# Nanobody binding on a Bacillus DUF5640 protein

The surface covered by this nanobody was a stretch of beta strands and neighbouring loops on a DUF5640 domain-containing protein from Bacillus. The strands presented a hydrophobic patch of methionine, phenylalanine, leucine and isoleucine, while the loops mixed aromatic, aliphatic and polar side chains. Everything said here about structures and binding was computed rather than measured.

Target sequence: MRFHKLLLASIFTLVLLAGCSSDSSKVVGEWVDQFGVMTFEFKKDGAYTLDSGYGGNEGTYEVDGKNLTLNFNDQTLKFAYNFNGDKLELKGEGDVQPIVLTKVE

Starting nanobody: QVQLVESGGGLVQSGDSLRLSCTASGRSISGLSMGWYRQAPGKRRELVADINVYGFTFYADSVKGRFTISRDNTKDTVYLQMNSLKPEDTAVYYCNARDLDTGEEYWGKGTQVTVSS

Folding the sequences together gives this model.
């Protein structure tokens, strides 16, 4: 009985640390898309901002090993992500153009 | 080389809904940012809604929560769903497209929307 509880606690701890520290750390920072029309800032606390020439939005983001998810008041957007060299590639659903981000700093 | 043709305008009553369409010919819209602008008589043309190449949407404050822009790249068409229309929404509505690689900008001829009280 006590042995099983320790095992479960260890598993939960490992999963949380592995999921939070790897790709979430790589995403933190300021990124500009391939056309220079969008600037993302992903913050350590899970907040993001997006700025474009027609306005912006802000909210929270999550990274889960396969997907980067943006949450803001009236939308949730889910992207398959891939780190390719110094770029972060985001592919949304449907036939929209994939986003290729380059880190500013 | 790109032509934009708006449709769906008309005369409606306050509180009604209307859906505008803008269909492009001459190229795919998948590489274009698209938007809707409107101009009432004697006023400046103003941005209503924009949808960029990635599908991110932006709205003028006066239409937030009432209007929705969307795109269907397979039909080369952008839409403006206008709900809870008010007399102050009366204007000619213009479709706009921008190629961010070349800097080219395209405009439709407009479609009239008239909202009576």
């Amino acid at each position: 009985m006590r042995f099983h509880k320790l095992l479960l606690a260890s598993i939960f701890t490992l999963v949380l640390l592995a999921g939070c520290s790897s790709d979430s750390s790589k995403v933190v920072g300021e990124w500009v898309d391939q056309f220079g029309v969008m600037t993302f800032e992903f913050k350590k606390d899970g907040a993001y901002t997006l700025d474009s020439g027609y306005g912006g939005n802000e909210g929270t983001y999550e990274v889960d090993g396969k997907n980067l998810t943006l949450n803001f008041n009236d939308q949730t957007l889910k992207f398959a992500y891939n780190f390719n060299g110094d770029k972060l590639e985001l592919k949304g659903e449907g036939d929209v153009q994939p986003i290729v981000l380059t880190k500013v700093e | 080389q790109v032509q934009l043709v708006e449709s769906g305008g008309g005369l409606v009553q306050s509180g009604d809904s209307l859906r505008l369409s803008c269909t492009a010919s001459g190229r795919s819209i998948s590489g274009l940012s698209m938007g809707w602008y409107r101009q009432a008589p004697g006023k400046r043309r103003e941005l209503v809604a924009d949808i960029n190449v990635y599908g991110f949407t932006f709205y003028a404050d006066s239409v937030k929560g009432r209007f929705t822009i969307s795109r269907d790249n397979t039909k080369d068409t952008v839409y403006l769903q206008m709900n809870s229309l008010k007399p102050e929404d009366t204007a000619v509505y213009y479709c706009n497209a921008r190629d961010l690689d070349t800097g080219e900008e395209y405009w439709g001829k407009g479609t009239q929307v008239t909202v009576s009280s």

Numbering is sequential along each chain, and both chains had a tyrosine at position 54. Mutations were always in the binder. Each trial began from the best design so far, called the template, and was compared with it.

## CDR2 and CDR3 across the strands and loops

Trial 1 changed G to T at position 31, F to T at position 56 and R to Y at position 98. G31 had no steady contact, F56 lay on the hydrophobic patch (target M38, F40, L50, L70, L77, F79 and I99), and R98 hydrogen-bonded to target Y54. The bottom line was far poorer predicted binding. The binder could not be placed reliably, perhaps because threonine was too small and polar for the patch.

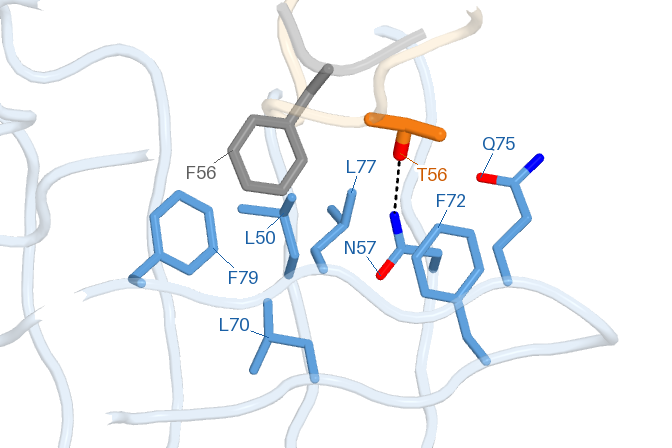
F to T at position 56 near target L50, L77 and F79, with the old side chain gray, the new one orange and target residues blue. Only one of the repeated predictions is pictured each time, with dashes for its possible hydrogen bonds; the description keeps to bonds found in a majority of the models.

Trial 2 changed N to R at position 52, V to L at position 53, Y to F at position 54 and L to K at position 100. N52 and V53 had only grazed the target. Binder Y54 had hydrogen-bonded to target D33 and Q34, and L100 had rested on target F35 and V37. When evaluated, the set badly hurt predicted binding. No dependable pose emerged, possibly because two new positive charges sat beside nonpolar surface.

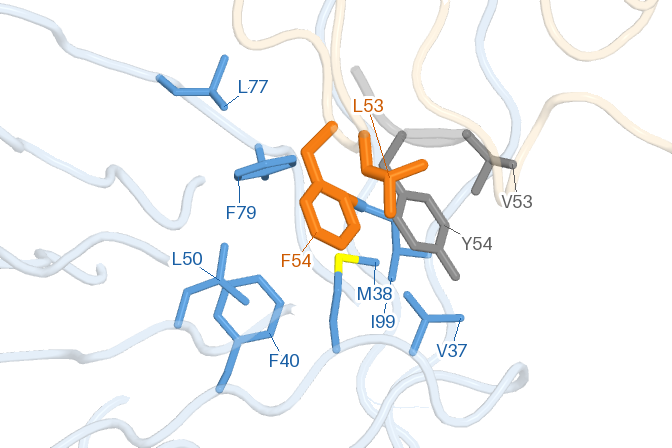
Y to F at position 54 and V to L at position 53, with target M38, F40 and I99.

Trial 3 changed D to G at position 50, Y to W at position 54 and F to E at position 56. D50 had touched target Y54, while the two aromatics had shared target M38 and I99. These mutations lowered predicted affinity sharply. The pose was uncertain, and a carboxylate facing the hydrophobic patch was one plausible cause.

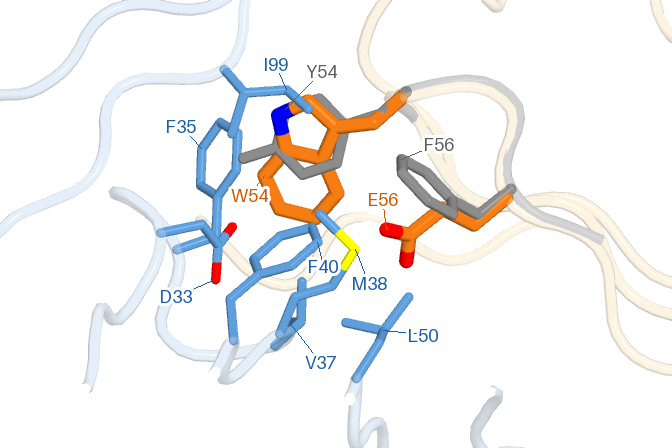
Y to W at position 54 and F to E at position 56, laid onto the template's pose near target D33, M38 and F40.

Trial 4 changed V to I at position 53 and F to L at position 58. V53 had brushed target F35, V96 and Q97, and F58 had covered target S52, Y54, G55 and G56. Afterwards, the binder was predicted to hold less tightly. I53 gained packing on target F35 and a backbone hydrogen bond with Q97, but L58 reached only target Y54. A flat ring probably suited this glycine-rich stretch better, though neither mutation was tried alone.

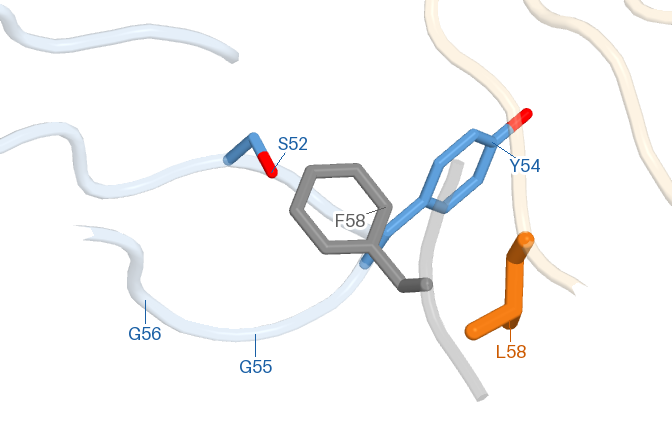
F to L at position 58, with target S52, Y54, G55 and G56.

Trial 5 changed R to F at position 98 and D to G at position 101. R98 had bonded to and leaned on target Y54, and D101 had touched target F35. The net result was poorer predicted binding. F98 found no steady partner and G101 scarcely reached F35, so thinner CDR3 contact was the likely cost.

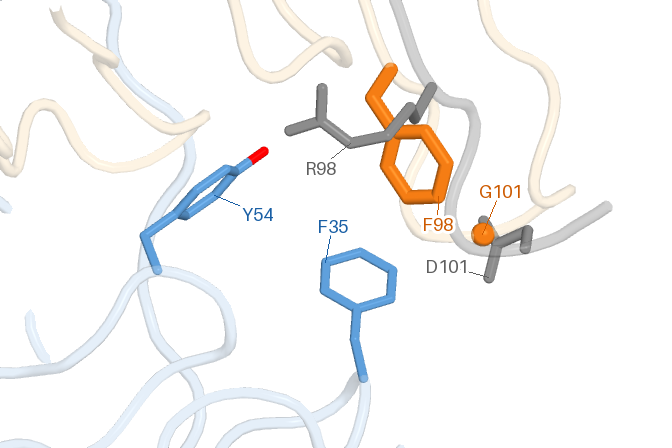
R to F at position 98 and D to G at position 101, with target F35 and Y54.

Trial 6 changed G to S at position 31, Y to R at position 54, R to I at position 98 and L to G at position 100. G31 had been free of steady contacts, binder Y54 and L100 had both met target F35, and R98 had held target Y54. On evaluation, predicted binding suffered greatly. No trustworthy pose remained, plausibly because three contacting side chains were replaced at once.

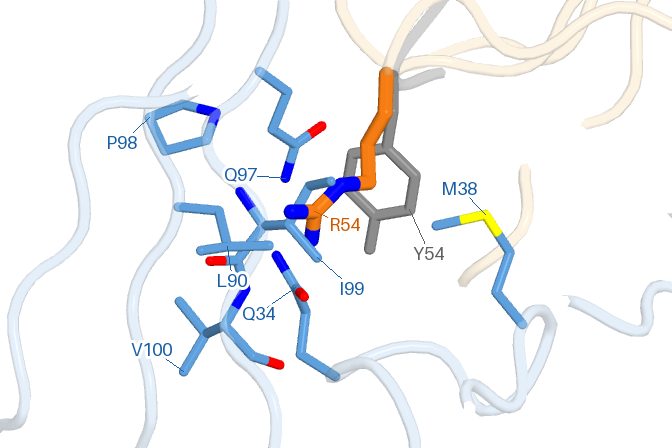
Y to R at position 54, laid onto the template's pose near target Q34, M38 and Q97.

Trial 7 changed only F to E at position 56, replacing the ring on the hydrophobic patch. This lowered predicted affinity steeply and left no reliable pose. Burying a charge among nonpolar side chains strips away its water without offering a partner, which could also have accounted for trial 3.

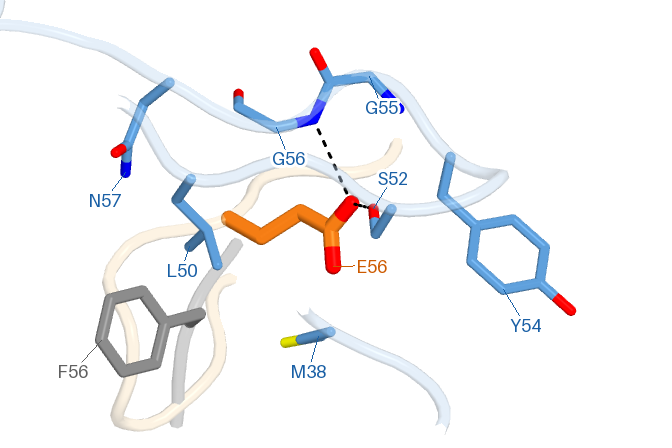
F to E at position 56, with target M38, L50 and S52.

## The rim around target F35, Y54 and Q97

Trial 8 changed G to W at position 31, L to M at position 100 and D to E at position 101. G31 had lacked a partner, L100 had touched target F35 and V37, and D101 had touched F35. With these mutations, the binder was predicted to bind more tightly, and it became the template. W31 packed against target F35, M100 kept the leucine's contacts, and E101 made no steady contact. Binder S30 and N73 gained hydrogen bonds to target Q97 and D95, respectively. The new aromatic pairing may have helped, but it was not isolated.

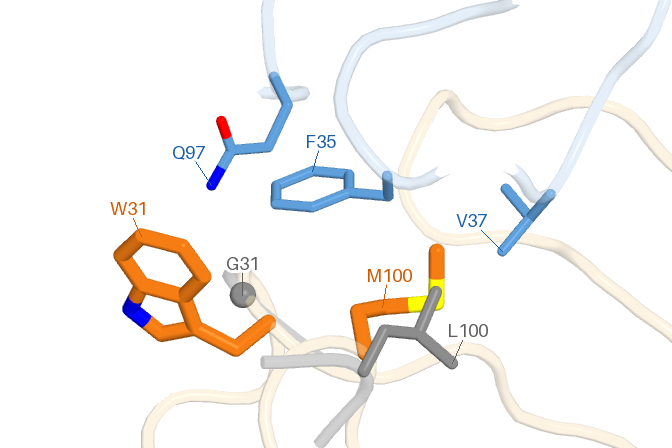
L to M at position 100 and G to W at position 31, with target F35, V37 and Q97.

Trial 9 changed S to T at position 30 and D to M at position 50. The S30 backbone had bonded to target Q97, and D50 had lain against target Y54. The bottom line was improved predicted binding, and both mutations were carried forward. T30 touched target V96 and M50 stayed on target Y54, although binder R98 lost its hydrogen bond there. Methionine plausibly made a better neighbour for the ring than a carboxylate had.

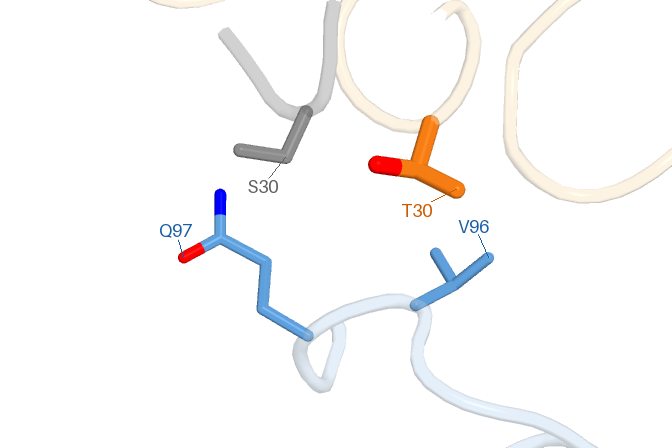
S to T at position 30, with target V96 and Q97.

## Binder position 54 and its surroundings

Trial 10 changed V to I at position 53, Y to L at position 54, G to P at position 55 and T to V at position 57. In this template, V53 had touched target V96, and binder Y54 had met target M38, V96 and I99. G55 had grazed target L77, and T57 had hydrogen-bonded to target Q75. When evaluated, the combination severely hurt predicted binding. I53 met target Q97 and I99, L54 reached target F79, and V57 lost the hydrogen bond. Losing that bond, removing the ring or stiffening the loop with proline could each have contributed.

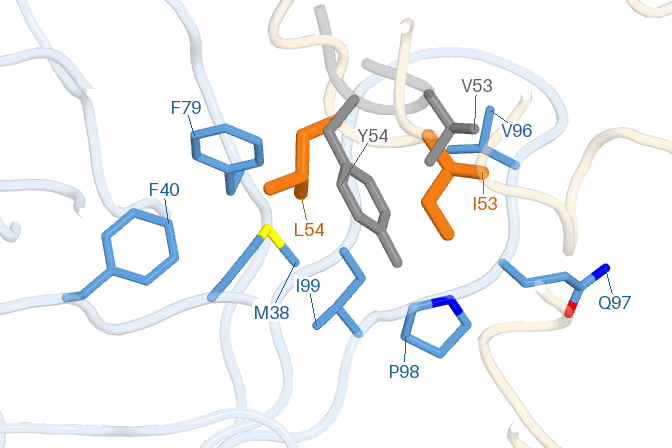
Y to L at position 54 and V to I at position 53, with target M38, F79, Q97 and I99.

Trial 11 changed Y to F at position 54, removing only the hydroxyl from the ring beside target M38, V96 and I99. This left predicted affinity about unchanged, so the template stayed. F54 nestled among target D33, Q34, F35, M38, Q97, P98 and I99, suggesting that the ring mattered more than its hydroxyl.

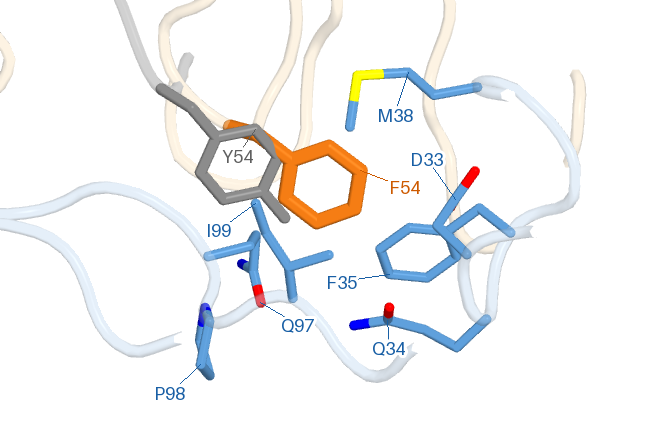
Y to F at position 54, with target D33, M38, P98 and I99.

Trial 12 changed S to G at position 33 and Y to L at position 54. Binder S33 had touched target Y54, and binder Y54 had sat against target M38, V96 and I99. Afterwards, the binder was expected to hold far less tightly. The pose shifted, with L54 moving onto target F40, L50 and F79, binder F56 leaving the first two, and G33 hardly reaching target Y54. As in trial 10, leucine may have been a poor substitute for a ring, though it was never tried alone.

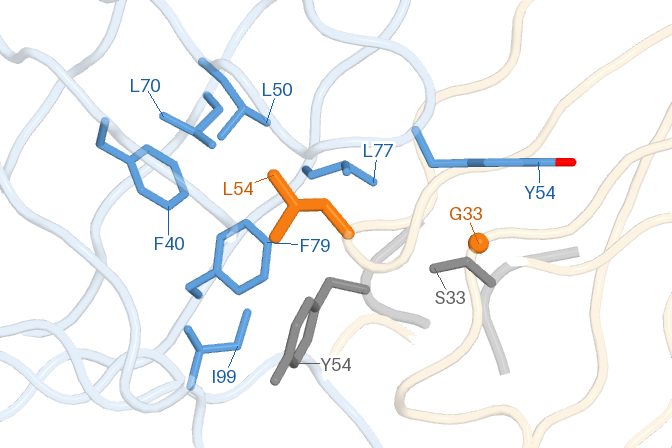
Y to L at position 54 and S to G at position 33, with target F40, L50, Y54 and F79.

Trial 13 changed M to D at position 50 and Y to F at position 54. M50 had rested on target Y54, and binder Y54 on target M38, V96 and I99. The net result was poorer predicted binding. F54 made the same contacts as in trial 11 and D50 still met target Y54, but binder L47 no longer did. Since phenylalanine alone had been neutral, the aspartate was the likely cause.

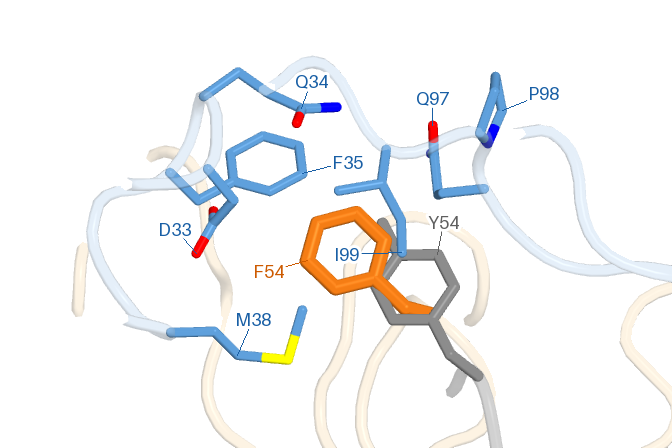
Y to F at position 54, with target Q34, F35, M38 and Q97.

Trial 14 changed W to S at position 31, M to D at position 50 and V to L at position 53. W31 had touched target F35 and Q97, M50 target Y54, and V53 target V96. On evaluation, the set neither clearly helped nor hurt predicted binding, and it was not kept. S31 had no steady contact, but L53 spanned target V96 and Q97, and binder R98 regained its bond to target Y54. These gains may have offset losses at positions 31 and 50.

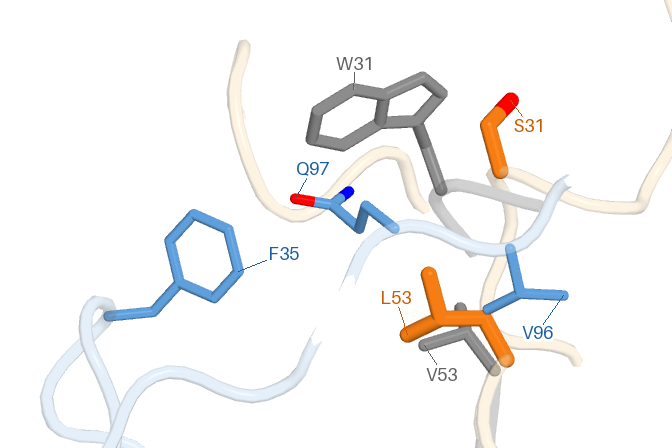
V to L at position 53 and W to S at position 31, with target F35, V96 and Q97.

## The hydrophobic patch and the target's D95 to P98 loop

Trial 15 changed F to L at position 56, where the ring had contacted target F40, L50, L70, F72, L77 and F79. This raised predicted affinity, and L56 entered the template. The leucine touched target M38 and F79, while binder N73 gained a hydrogen bond to target D95 and M100 gained packing on target V37. A smaller, still nonpolar side chain may have let the rest of the interface settle.

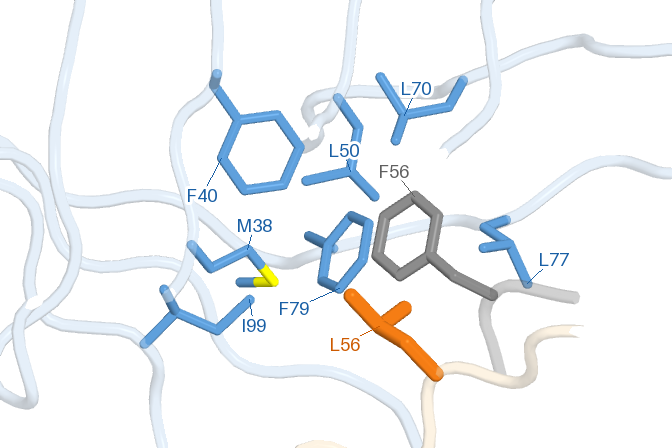
F to L at position 56, with target M38, F40, L77 and F79.

Trial 16 changed T to S at position 30 and E to A at position 104. T30 had bonded to target Q97 through its backbone, and E104 had no steady partner. Following these mutations, the binder was predicted to bind about as tightly as the template, which was retained. S30 kept the bond and A104 stayed clear of the target, so neither side chain seemed important.

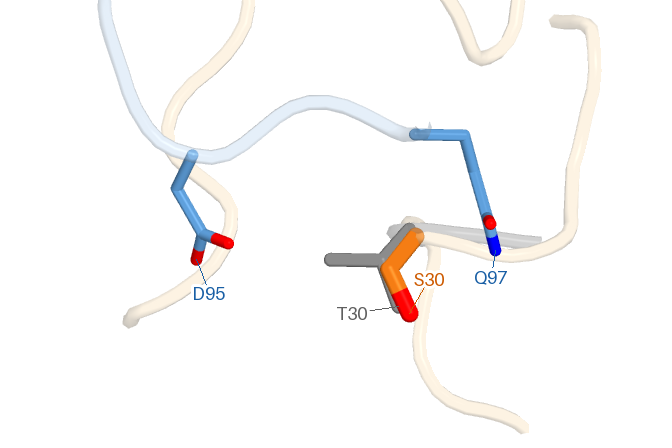
T to S at position 30, with target D95 and Q97.

Trial 17 changed V to F at position 53, Y to Q at position 54 and F to I at position 58. V53 had shared a backbone hydrogen bond with target Q97, binder Y54 had bonded to target D33 and Q34, and F58 had covered target L50, S52, Y54 and G56. The bottom line was much poorer predicted binding. No credible pose was found. Losing both rings was a likely cause, perhaps with crowding at position 53.

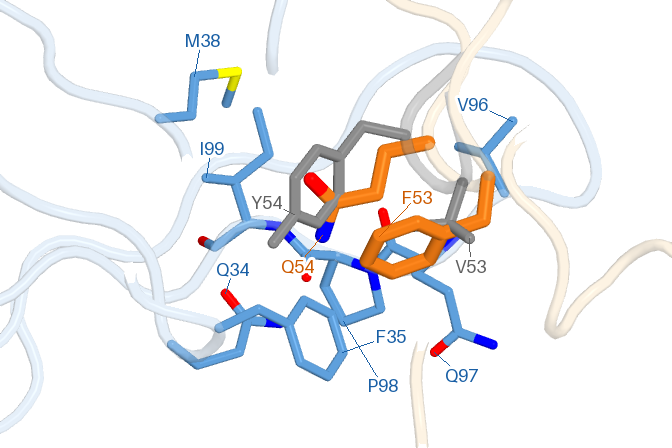
Y to Q at position 54 and V to F at position 53, laid onto the template's pose near target F35, Q97 and I99.

Trial 18 changed T to S at position 30, L to W at position 32, V to L at position 53 and E to A at position 104. T30 and V53 had made backbone hydrogen bonds to target Q97, while L32 and E104 had no steady contacts. When evaluated, the set helped predicted binding, and all four mutations were kept. Both bonds persisted, and L53 and W31 gained packing on target F35, though binder N73 lost a bond to target D95. Given trial 16, the gain probably came from L53, W32 or both. Leucine's longer reach offered one explanation, while contacts explained nothing about W32, which had no steady partner.

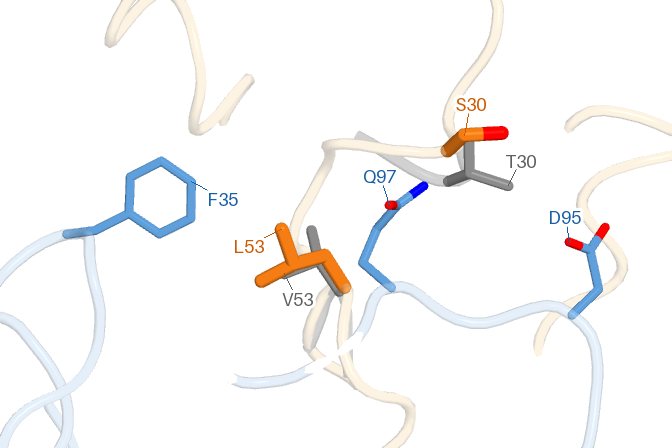
V to L at position 53 and T to S at position 30, with target F35, D95 and Q97.

## The whole interface

The design from trial 18 was the best overall, with far better predicted binding than the start. It differed from the starting nanobody by W31, W32, M50, L53, L56, M100, E101 and A104.

Final nanobody: QVQLVESGGGLVQSGDSLRLSCTASGRSISWWSMGWYRQAPGKRRELVAMINLYGLTFYADSVKGRFTISRDNTKDTVYLQMNSLKPEDTAVYYCNARDMETGAEYWGKGTQVTVSS

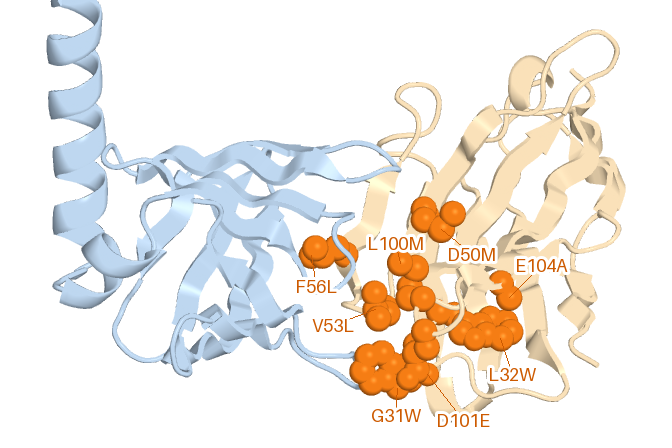
The whole final complex, with the target pale blue, the binder pale orange and side chains that differ from the start as orange spheres.

The predictions favored an interface carried by CDR2. At binder position 54 they favored tyrosine, or about equally phenylalanine, against target M38 and I99. Position 56 called for a nonpolar side chain on the hydrophobic patch, with leucine ahead of phenylalanine. Position 58 appeared to suit a flat ring over target S52 to G56, and position 50 suited methionine more than aspartate beside target Y54.

At the rim, the favored design placed binder W31, L53 and M100 around target F35, with backbone hydrogen bonds from positions 30 and 53 to target Q97. These side chains arrived alongside other mutations, so their individual worth was less certain.

The clearest thing to avoid was a negative charge at position 56. The predictions also disfavored combinations that put threonine there, put leucine, glutamine, arginine or tryptophan at position 54, removed the ring at position 58, replaced R98, or put lysine or glycine at position 100.